The target was a DUF493 domain-containing protein from unclassified Bacteroidota, possibly a single domain of it.

Target sequence: MESKSLDYNNLLFHLVKDFSWPNEYMFKFIVPFDVSSLNELKALFHSKAKVSHRESKNGKYISLTALQIMENPDEVIEIYLKAEKIKDIIAL

Starting nanobody, numbered sequentially rather than by an antibody scheme: QVQLVESGGGLVQAGGSLRLSCAASGRTSSVYAYGWFRQAPGKERDIVAAILTRTRITYYADSVKGRFTISRDNAKNTVYLQMNSLKPEDTAVYYCNAKFSDGLRKESSESWGQGTQVTVSS

Modelled complex:
């Protein structure tokens, strides 16, 4: 399993300082273009989340955007921690 | 609705250690983060460290990394700041902070303690 780690130190600082909660938080991820990766990524979000995705220009990757109401920074970070387990994922 | 009381400050020689405590009471179940801030005379209040209550991810200011550790007691409602290798520039009033979400409204999203003085002599 391989993923790109976020700098959680800086992320936590920004989530606490620059946001108020609850908040509709925007997640952006890139995964390899395959059904397994896309399904794993979609499974991280609540059924009410606003999720969209598009294929990269060369067809090798999928870019996913999810808008979800998050209660606090802990929940946001939890999503990123789960996402890190997806092969070759990139968090934007 | 969260009250915070700091303790553990004092006078210490450079190179020494102190452990600050922050006792939280009231509606602590809504708190998602605790933090320590400090304010030296004539300076702004700056963040020192923070900890999320559920994931326990921590933040440290660059000036204290490797020397300070934030932690939370399992018996809960108490947050600690272990300060090692203290320097004169760590001299400040240290404040505990709690941040919470209010699902109905956003007002009063944090609480502060009264502060505890830490003085590090050269």
């Amino acid at each position: 399993m391989e993923s790109k780690s976020l700098d959680y130190n800086n992320l936590l600082f920004h989530l606490v300082k620059d946001f108020s909660w609850p908040n509709e938080y925007m997640f952006k991820f890139i995964v390899p273009f395959d059904v397994s990766s896309l399904n794993e990524l979609k499974a991280l979000f609540h059924s009410k989340a606003k999720v969209s995705h598009r294929e990269s220009k060369n067809g090798k990757y999928i870019s996913l955007t999810a808008l979800q109401i998050m209660e606090n920074p802990d929940e946001v970070i939890e999503i990123y921690l789960k996402a890190e387990k997806i092969k070759d994922i990139i968090a934007l | 609705q969260v009250q915070l009381v700091e303790s553990g400050g004092g006078l210490v020689q450079a190179g020494g250690s102190l452990r600050l405590s922050c006792a939280a009471s009231g509606r602590t179940s809504s708190v998602y983060a605790y933090g320590w801030f400090r304010q030296a005379p004539g300076k702004e209040r700056d963040i020192v460290a923070a900890i999320l209550t559920r994931t326990r991810i921590t933040y440290y200011a660059d000036s204290v990394k490797g020397r300070f550790t934030i932690s939370r007691d399992n018996a809960k409602n108490t947050v600690y700041l272990q300060m090692n290798s203290l320097k004169p520039e760590d001299t400040a009033v240290y404040y505990c902070n709690a941040k919470f979400s209010d699902g109905l409204r956003k007002e009063s999203s944090e609480s502060w303690g009264q502060g505890t003085q830490v003085t590090v002599s050269s």

All structures and binding outcomes described here were predicted by computation, and none came from an experiment.

The first design introduced Y32H+D102E into the starting nanobody, the initial parent. Y32, in CDR1, lay against the target's N72 and P73, while D102, in CDR3, had no lasting contact. The variant was predicted to associate far less readily than the parent and was discarded. It could not be placed reliably on the target, leaving the cause unclear.

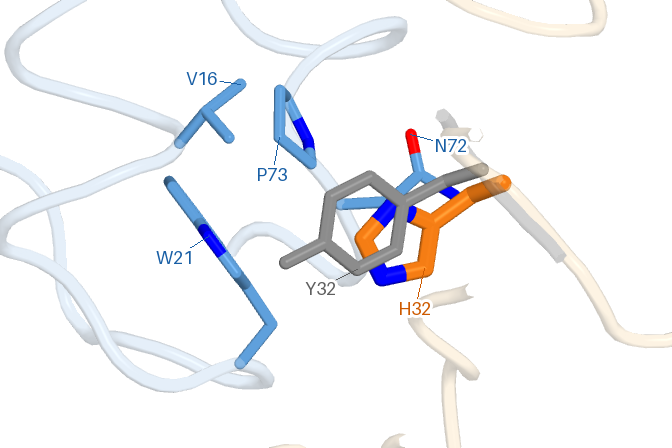
Y32H near the target's W21, N72 and P73, with the old side chain in gray, the new in orange and target residues in blue. Throughout, dashed lines are the polar contacts of just the one model drawn; only those that persist from model to model count as bonds in the text.

The next design was I57F+D102E+R105K. I57, in CDR2, rested on the target's Y8 and I77, and neither CDR3 residue engaged the target consistently. The predicted interaction strengthened, and this design became the parent. F57 kept the old contacts and reached the target's L81, although the binder's L52 lost the target's I77 and its T53 lost a backbone hydrogen bond to D74. E102 and K105 remained unengaged. The larger ring plausibly covered this hydrophobic helical surface better, but its contribution was not isolated.

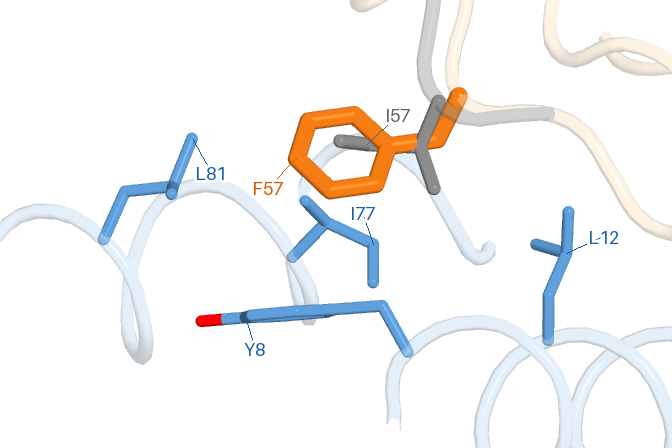
I57F beside the target's Y8, L12, I77 and L81.

In F57V+K106I+S108I, the phenylalanine spanning the target's Y8, I77 and L81 was replaced along with two CDR3 residues. K106 had grazed the target's W21 and P22, and S108 had hydrogen-bonded to the W21 backbone. The nanobody became a weaker binder in the prediction, so the parent was kept. V57 reached only the target's I77, and I108 exchanged the hydrogen bond for nonpolar contact with W21. These losses apparently outweighed the recovery of some starting contacts elsewhere.

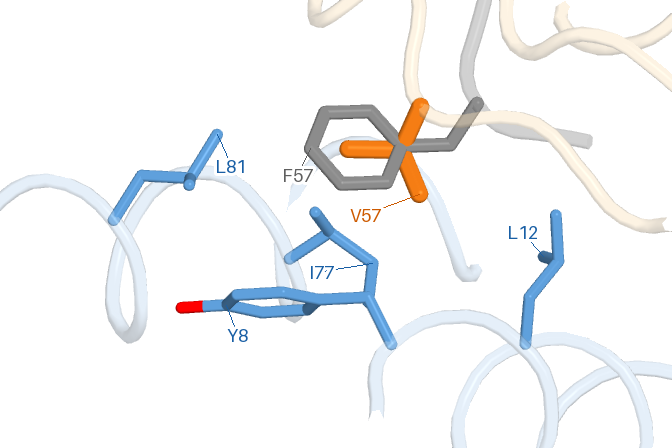
F57V with the target's Y8, L12, I77 and L81.

S30G+F57R altered a CDR1 serine with no regular partner and the same ring over the target's Y8, I77 and L81. Association was computed to be much less favorable, and the edits were dropped. No dependable complex emerged. A charged arginine would be poorly suited to that hydrophobic patch, though glycine may also have loosened CDR1.

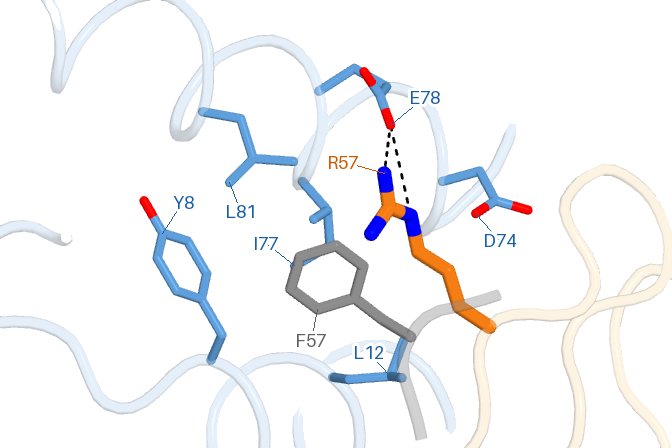
F57R among the target's Y8, L12, D74, I77, E78 and L81.

Y32H+K106N changed the tyrosine now touching the target's W21, N72 and P73, together with the lysine at the fringe of W21 and P22. The modelled interaction grew stronger, making this the new parent. H32 retained the tyrosine's partners, whereas N106 made no sustained contact. The binder's A50 gained the target's V16, and its S101 gained contact with W21 and a hydrogen bond to the E71 backbone, while its S108 lost the bond to W21. A smaller ring may have let neighboring residues settle closer. Since Y32H had also featured in the discarded first design, its effect probably depended on the surrounding sequence.

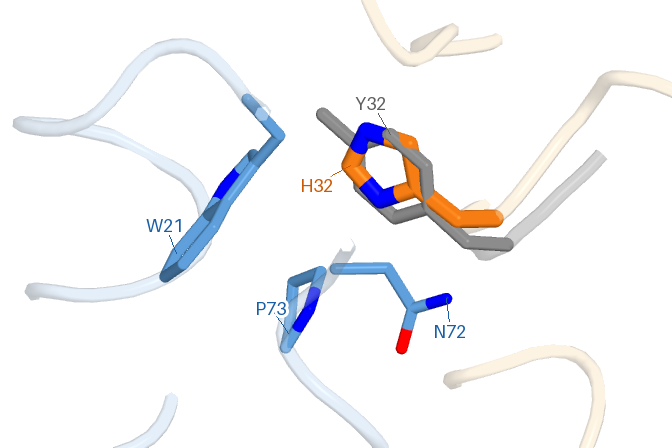
Y32H next to the target's W21, N72 and P73.

K99G+F100T modified adjacent CDR3 residues, of which K99 leaned on the target's V16 and F100 had no stable partner. The result was predicted to be a tighter binder and was adopted as the parent. G99 made no lasting contact, and T100 only brushed the target's W21. However, the binder's S101 and L104 formed backbone-to-backbone hydrogen bonds with the target's W21 and V16, respectively, and L104 also nestled against V16. Side-chain contacts from the binder's H32, A50 and S101 were lost. Removing bulk and adding flexibility probably allowed CDR3 to align with the target's backbone.

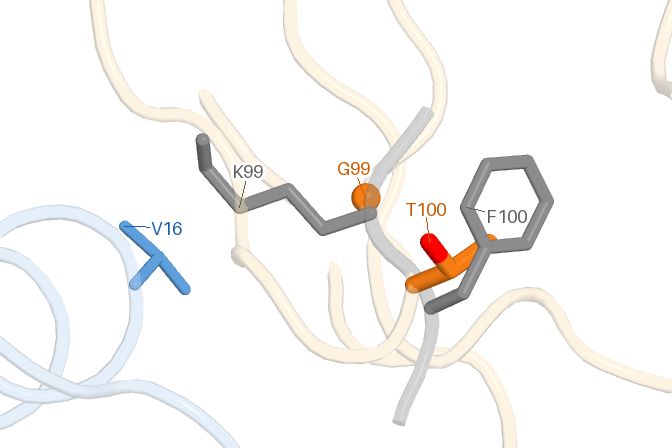
K99G+F100T near the target's V16.

R54D+Y59W addressed CDR2. R54 touched the target's D74, hydrogen-bonded to it through the backbone and formed a salt bridge with E78, while Y59 covered the target's N9, L12 and F13. This variant was expected to associate much less readily and was rejected. Its binding geometry was unresolved. Aspartate would face like charges, and tryptophan might have crowded the helix.

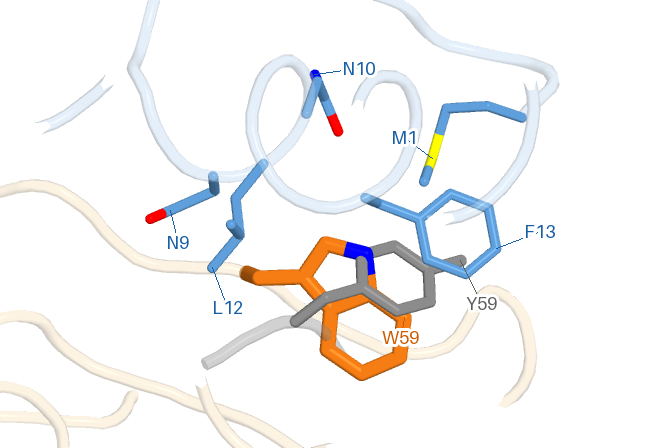
Y59W beside the target's N9, N10, L12 and F13.

H32Y+R54K replaced the histidine against the target's N72 and P73 and the arginine paired with E78. The computed interaction weakened, and the parent stood. K54 preserved the arginine's contacts, including the salt bridge, and Y32 added the target's W21, so the contacts did not account for the decline.

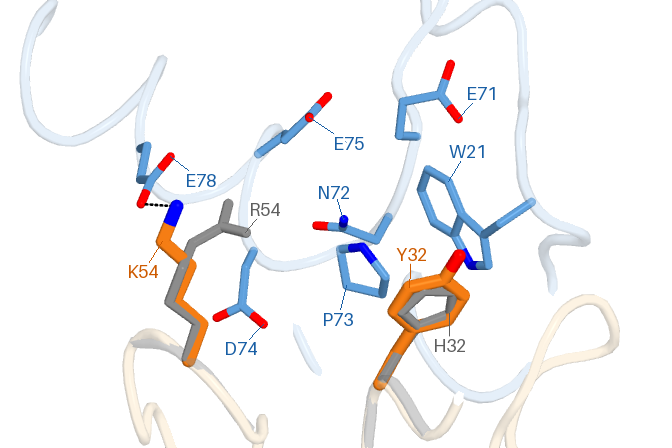
H32Y+R54K with the target's W21, N72, P73, D74 and E78.

H32Y+K105R combined the same reversion beside the target's N72 and P73 with an edit to K105, which by now lay along the target's F19 and hydrogen-bonded to S20. A weaker binder was predicted, and neither edit was retained. Y32 kept the histidine's partners. R105 still bonded to the target's S20, but met F19 through a hydrogen bond to its backbone. Tyrosine, shared with the preceding design, was a possible cause.

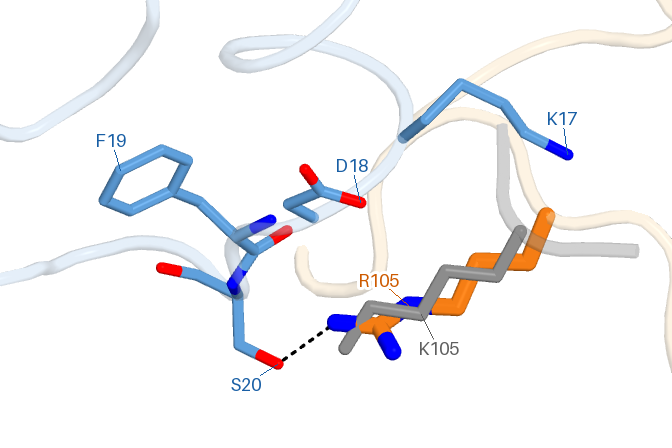
K105R alongside the target's K17, D18, F19 and S20.

E102L+G103W altered CDR3 where E102 now hydrogen-bonded to the target's S20 and G103 skimmed V16 and F19. Predicted association fell far below that of the parent, which was kept. No credible arrangement was found. Leucine could not supply the side-chain hydrogen bond, and tryptophan probably did not fit where glycine had approached the target.

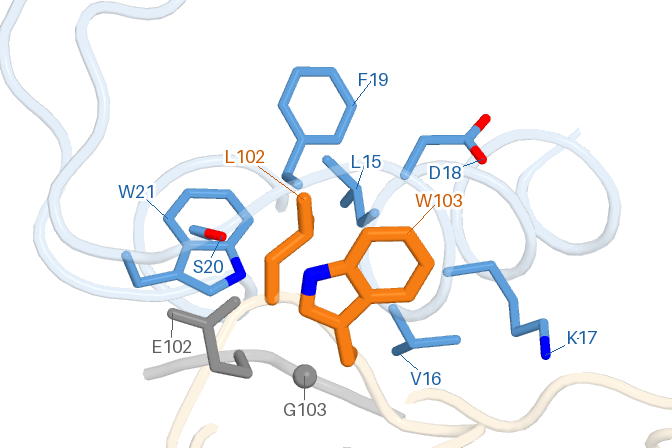
E102L+G103W, superimposed on the earlier design's pose, near the target's V16, F19, S20 and W21.

L52M+R54S+F57Q changed CDR2 more broadly. L52 sat against the target's L12, P73 and D74, R54 paired with E78, and F57 now covered Y8, L12, I77 and L81. The modelled interaction weakened sharply, and the design was set aside. Its position on the target was uncertain. Losing both the positive charge and the hydrophobic ring was a likely explanation.

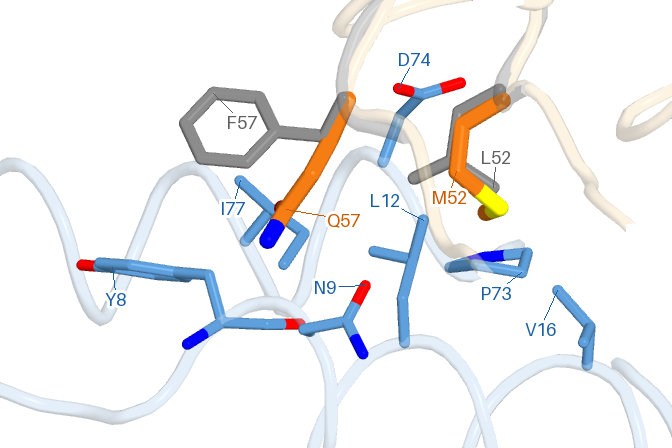
L52M+F57Q, overlaid on the earlier design's pose, with the target's Y8, L12, P73, D74 and I77.

T100S+K105R made conservative changes to the threonine brushing the target's W21 and the lysine contacting F19 and S20. The nanobody was predicted to bind about as tightly as before, and the parent was not replaced. S100 remained marginal, and R105 kept the bond to the target's S20 without resting on F19. Arginine thus seemed tolerable, strengthening the suspicion that tyrosine had impaired H32Y+K105R.

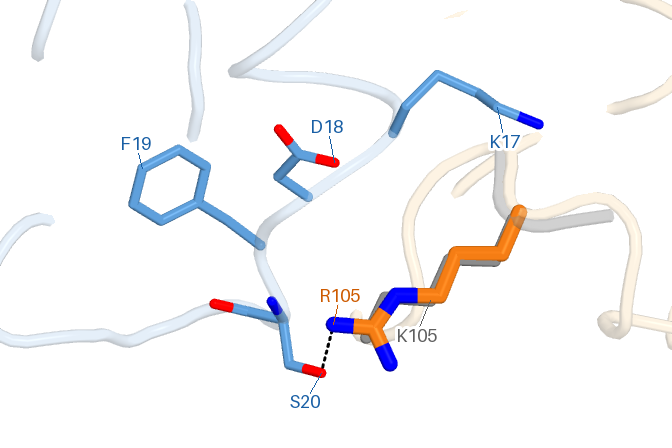
K105R near the target's K17, D18, F19 and S20.

R56Y+F57L replaced a CDR2 arginine at the margin of the target's D74 and the ring over Y8, L12, I77 and L81. The variant was computed to associate less readily and was not kept. Y56 stayed peripheral, while L57 held every partner except the target's L81. Leucine apparently offered suitable chemistry but insufficient reach.

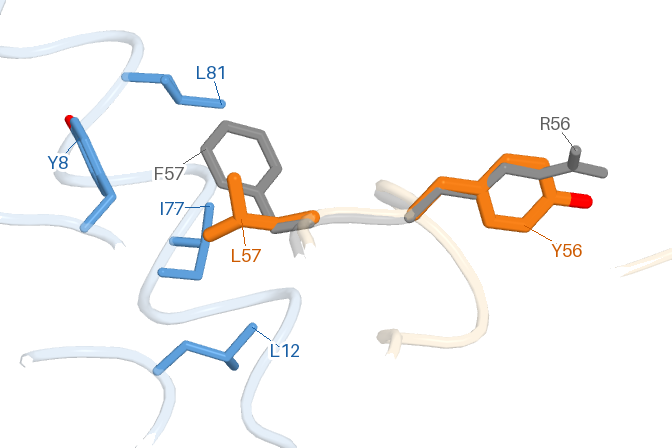
R56Y+F57L with the target's Y8, L12, I77 and L81.

F57I+K105R restored the starting residues at the sites facing the target's hydrophobic patch and its F19 and S20. The predicted interaction became much weaker, so the parent remained. I57 only grazed the target's Y8, L12 and I77, and R105 shifted from S20 to K17. Because K105R had been tolerated alongside T100S, loss of the phenylalanine was the likelier cause.

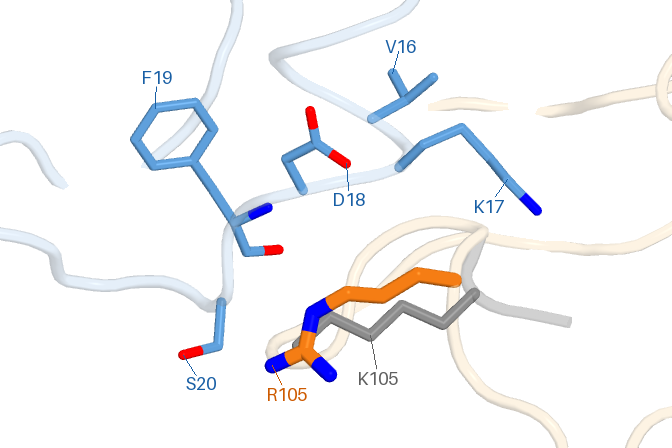
K105R beside the target's V16, K17, F19 and S20.

R54A+F57L+T58H edited the arginine paired with the target's E78, the ring reaching L81, and a CDR2 threonine lightly touching N9 and L12. A far weaker binder was predicted, and the edits were abandoned. No trustworthy complex was obtained. The decline exceeded that of R56Y+F57L, suggesting an added cost from removing the salt bridge, introducing histidine, or both.

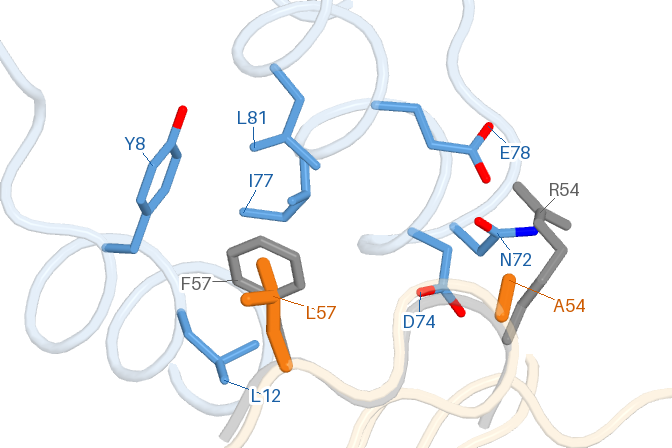
R54A+F57L with the target's Y8, L12, D74, I77, E78 and L81.

A50V+Y59N+L104V spanned two loops. A50 just reached the target's L12, and Y59 covered N9, L12 and F13. L104 rested on the target's V16, with backbone hydrogen bonds to V16 and K17. Association was predicted to be far poorer, leaving the parent in place. The variant had no well-defined binding mode. Asparagine would cover less of the helix, and the branched valines may have distorted the fit.

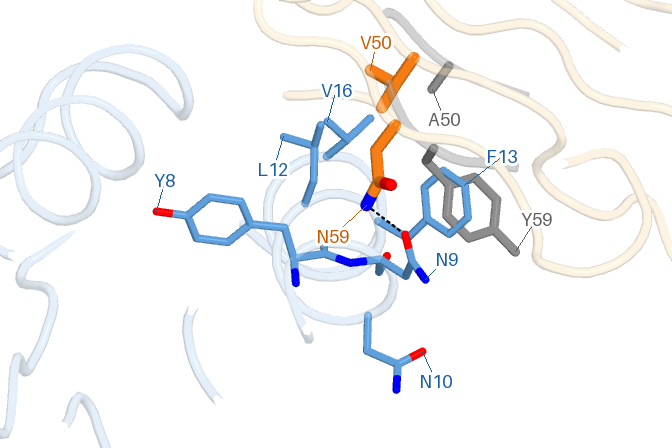
A50V+Y59N near the target's N9, L12, F13 and V16.

R56N+T100V changed residues that only skirted the target's D74 and W21, respectively. The computed interaction weakened greatly, and the design was rejected. Both replacements remained marginal, but the binder's T55 lost contact with the target's I77, and its K105 lost the hydrogen bond to S20. The effect was probably indirect, through loop shape or reduced positive charge near the acidic helix.

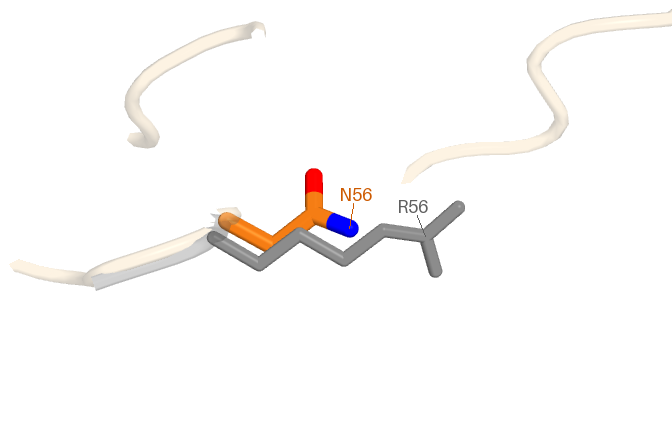
R56N, with no target residue close enough to be drawn.

S30G+H32Y+E102D edited the unengaged serine, the histidine against the target's N72 and P73, and the glutamate bonded to S20. The modelled nanobody became a weaker binder and did not displace the parent. G30 stayed unengaged, Y32 added the target's W21, and D102 kept the hydrogen bond. The contacts offered no explanation, although a return to tyrosine again accompanied a decline.

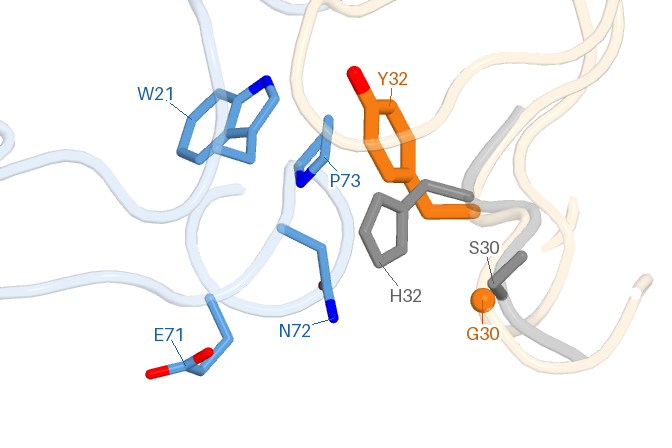
S30G+H32Y with the target's W21, E71, N72 and P73.

R54K+T55L+G103L altered the arginine paired with the target's E78, the glycine near V16 and F19, and T55 in CDR2. This threonine hydrogen-bonded to the target's D74 through both backbone and side chain and touched I77 and E78. The variant was expected to associate far less readily and was discarded. Its placement could not be established. Since lysine had previously preserved the salt bridge, the missing hydroxyl or crowding at position 103 seemed more likely responsible.

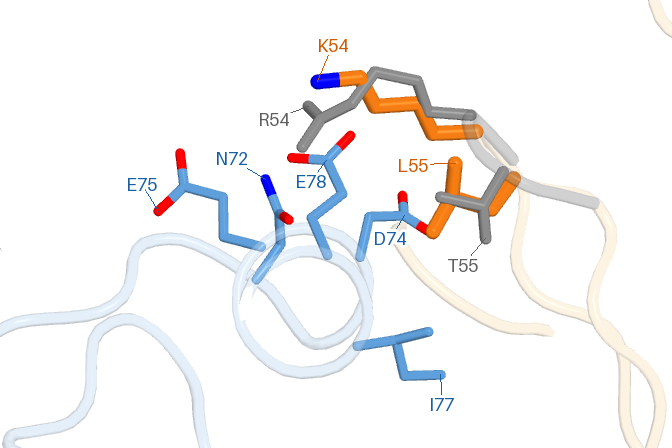
R54K+T55L beside the target's D74, E75, I77 and E78.

The best design overall was therefore the parent established by K99G+F100T, which carried Y32H+I57F+K99G+F100T+D102E+R105K+K106N. Its interface was modelled with confidence, and it was predicted to bind far better than the starting nanobody.

Final sequence: QVQLVESGGGLVQAGGSLRLSCAASGRTSSVHAYGWFRQAPGKERDIVAAILTRTRFTYYADSVKGRFTISRDNAKNTVYLQMNSLKPEDTAVYYCNAGTSEGLKNESSESWGQGTQVTVSS

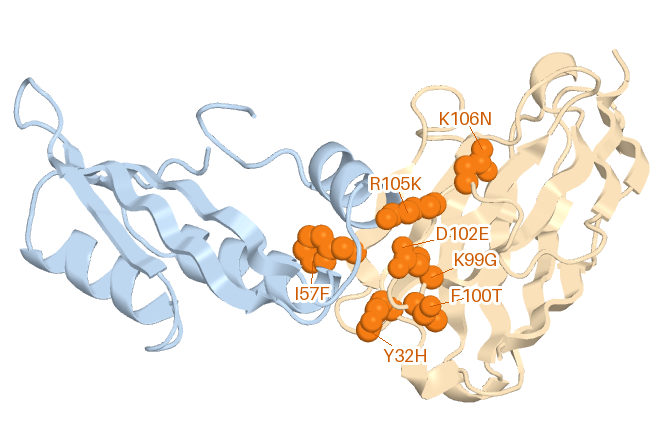
The whole final complex, with the target in pale blue, the binder in pale orange and side chains differing from the start as orange spheres.

Although no edit was tested alone, the predictions favored a consistent arrangement. On the target's helices, they favored phenylalanine at binder position 57 over Y8, L12, I77 and L81, flanked by leucine at 52 and tyrosine at 59. The framework added I47 against the target's F13 and K17, and the Y60 backbone bonded to N9. The target's acidic D74 and E78 were best met by a hydroxyl at binder position 55 and arginine at 54, and its N72 and P73 by histidine at 32 in the later parents.

Along the target's V16 to W21, the predictions favored a closely fitting CDR3, with small residues at 99, 100 and 103, backbone hydrogen bonds from S101 and L104, and polar side chains at 102 and 105 to meet the target's S20. They disfavored designs with aliphatic, polar or charged replacements for the binder's F57, loss of the positive charge at 54, bulk at 103, or replacement of R56 despite its slight contact.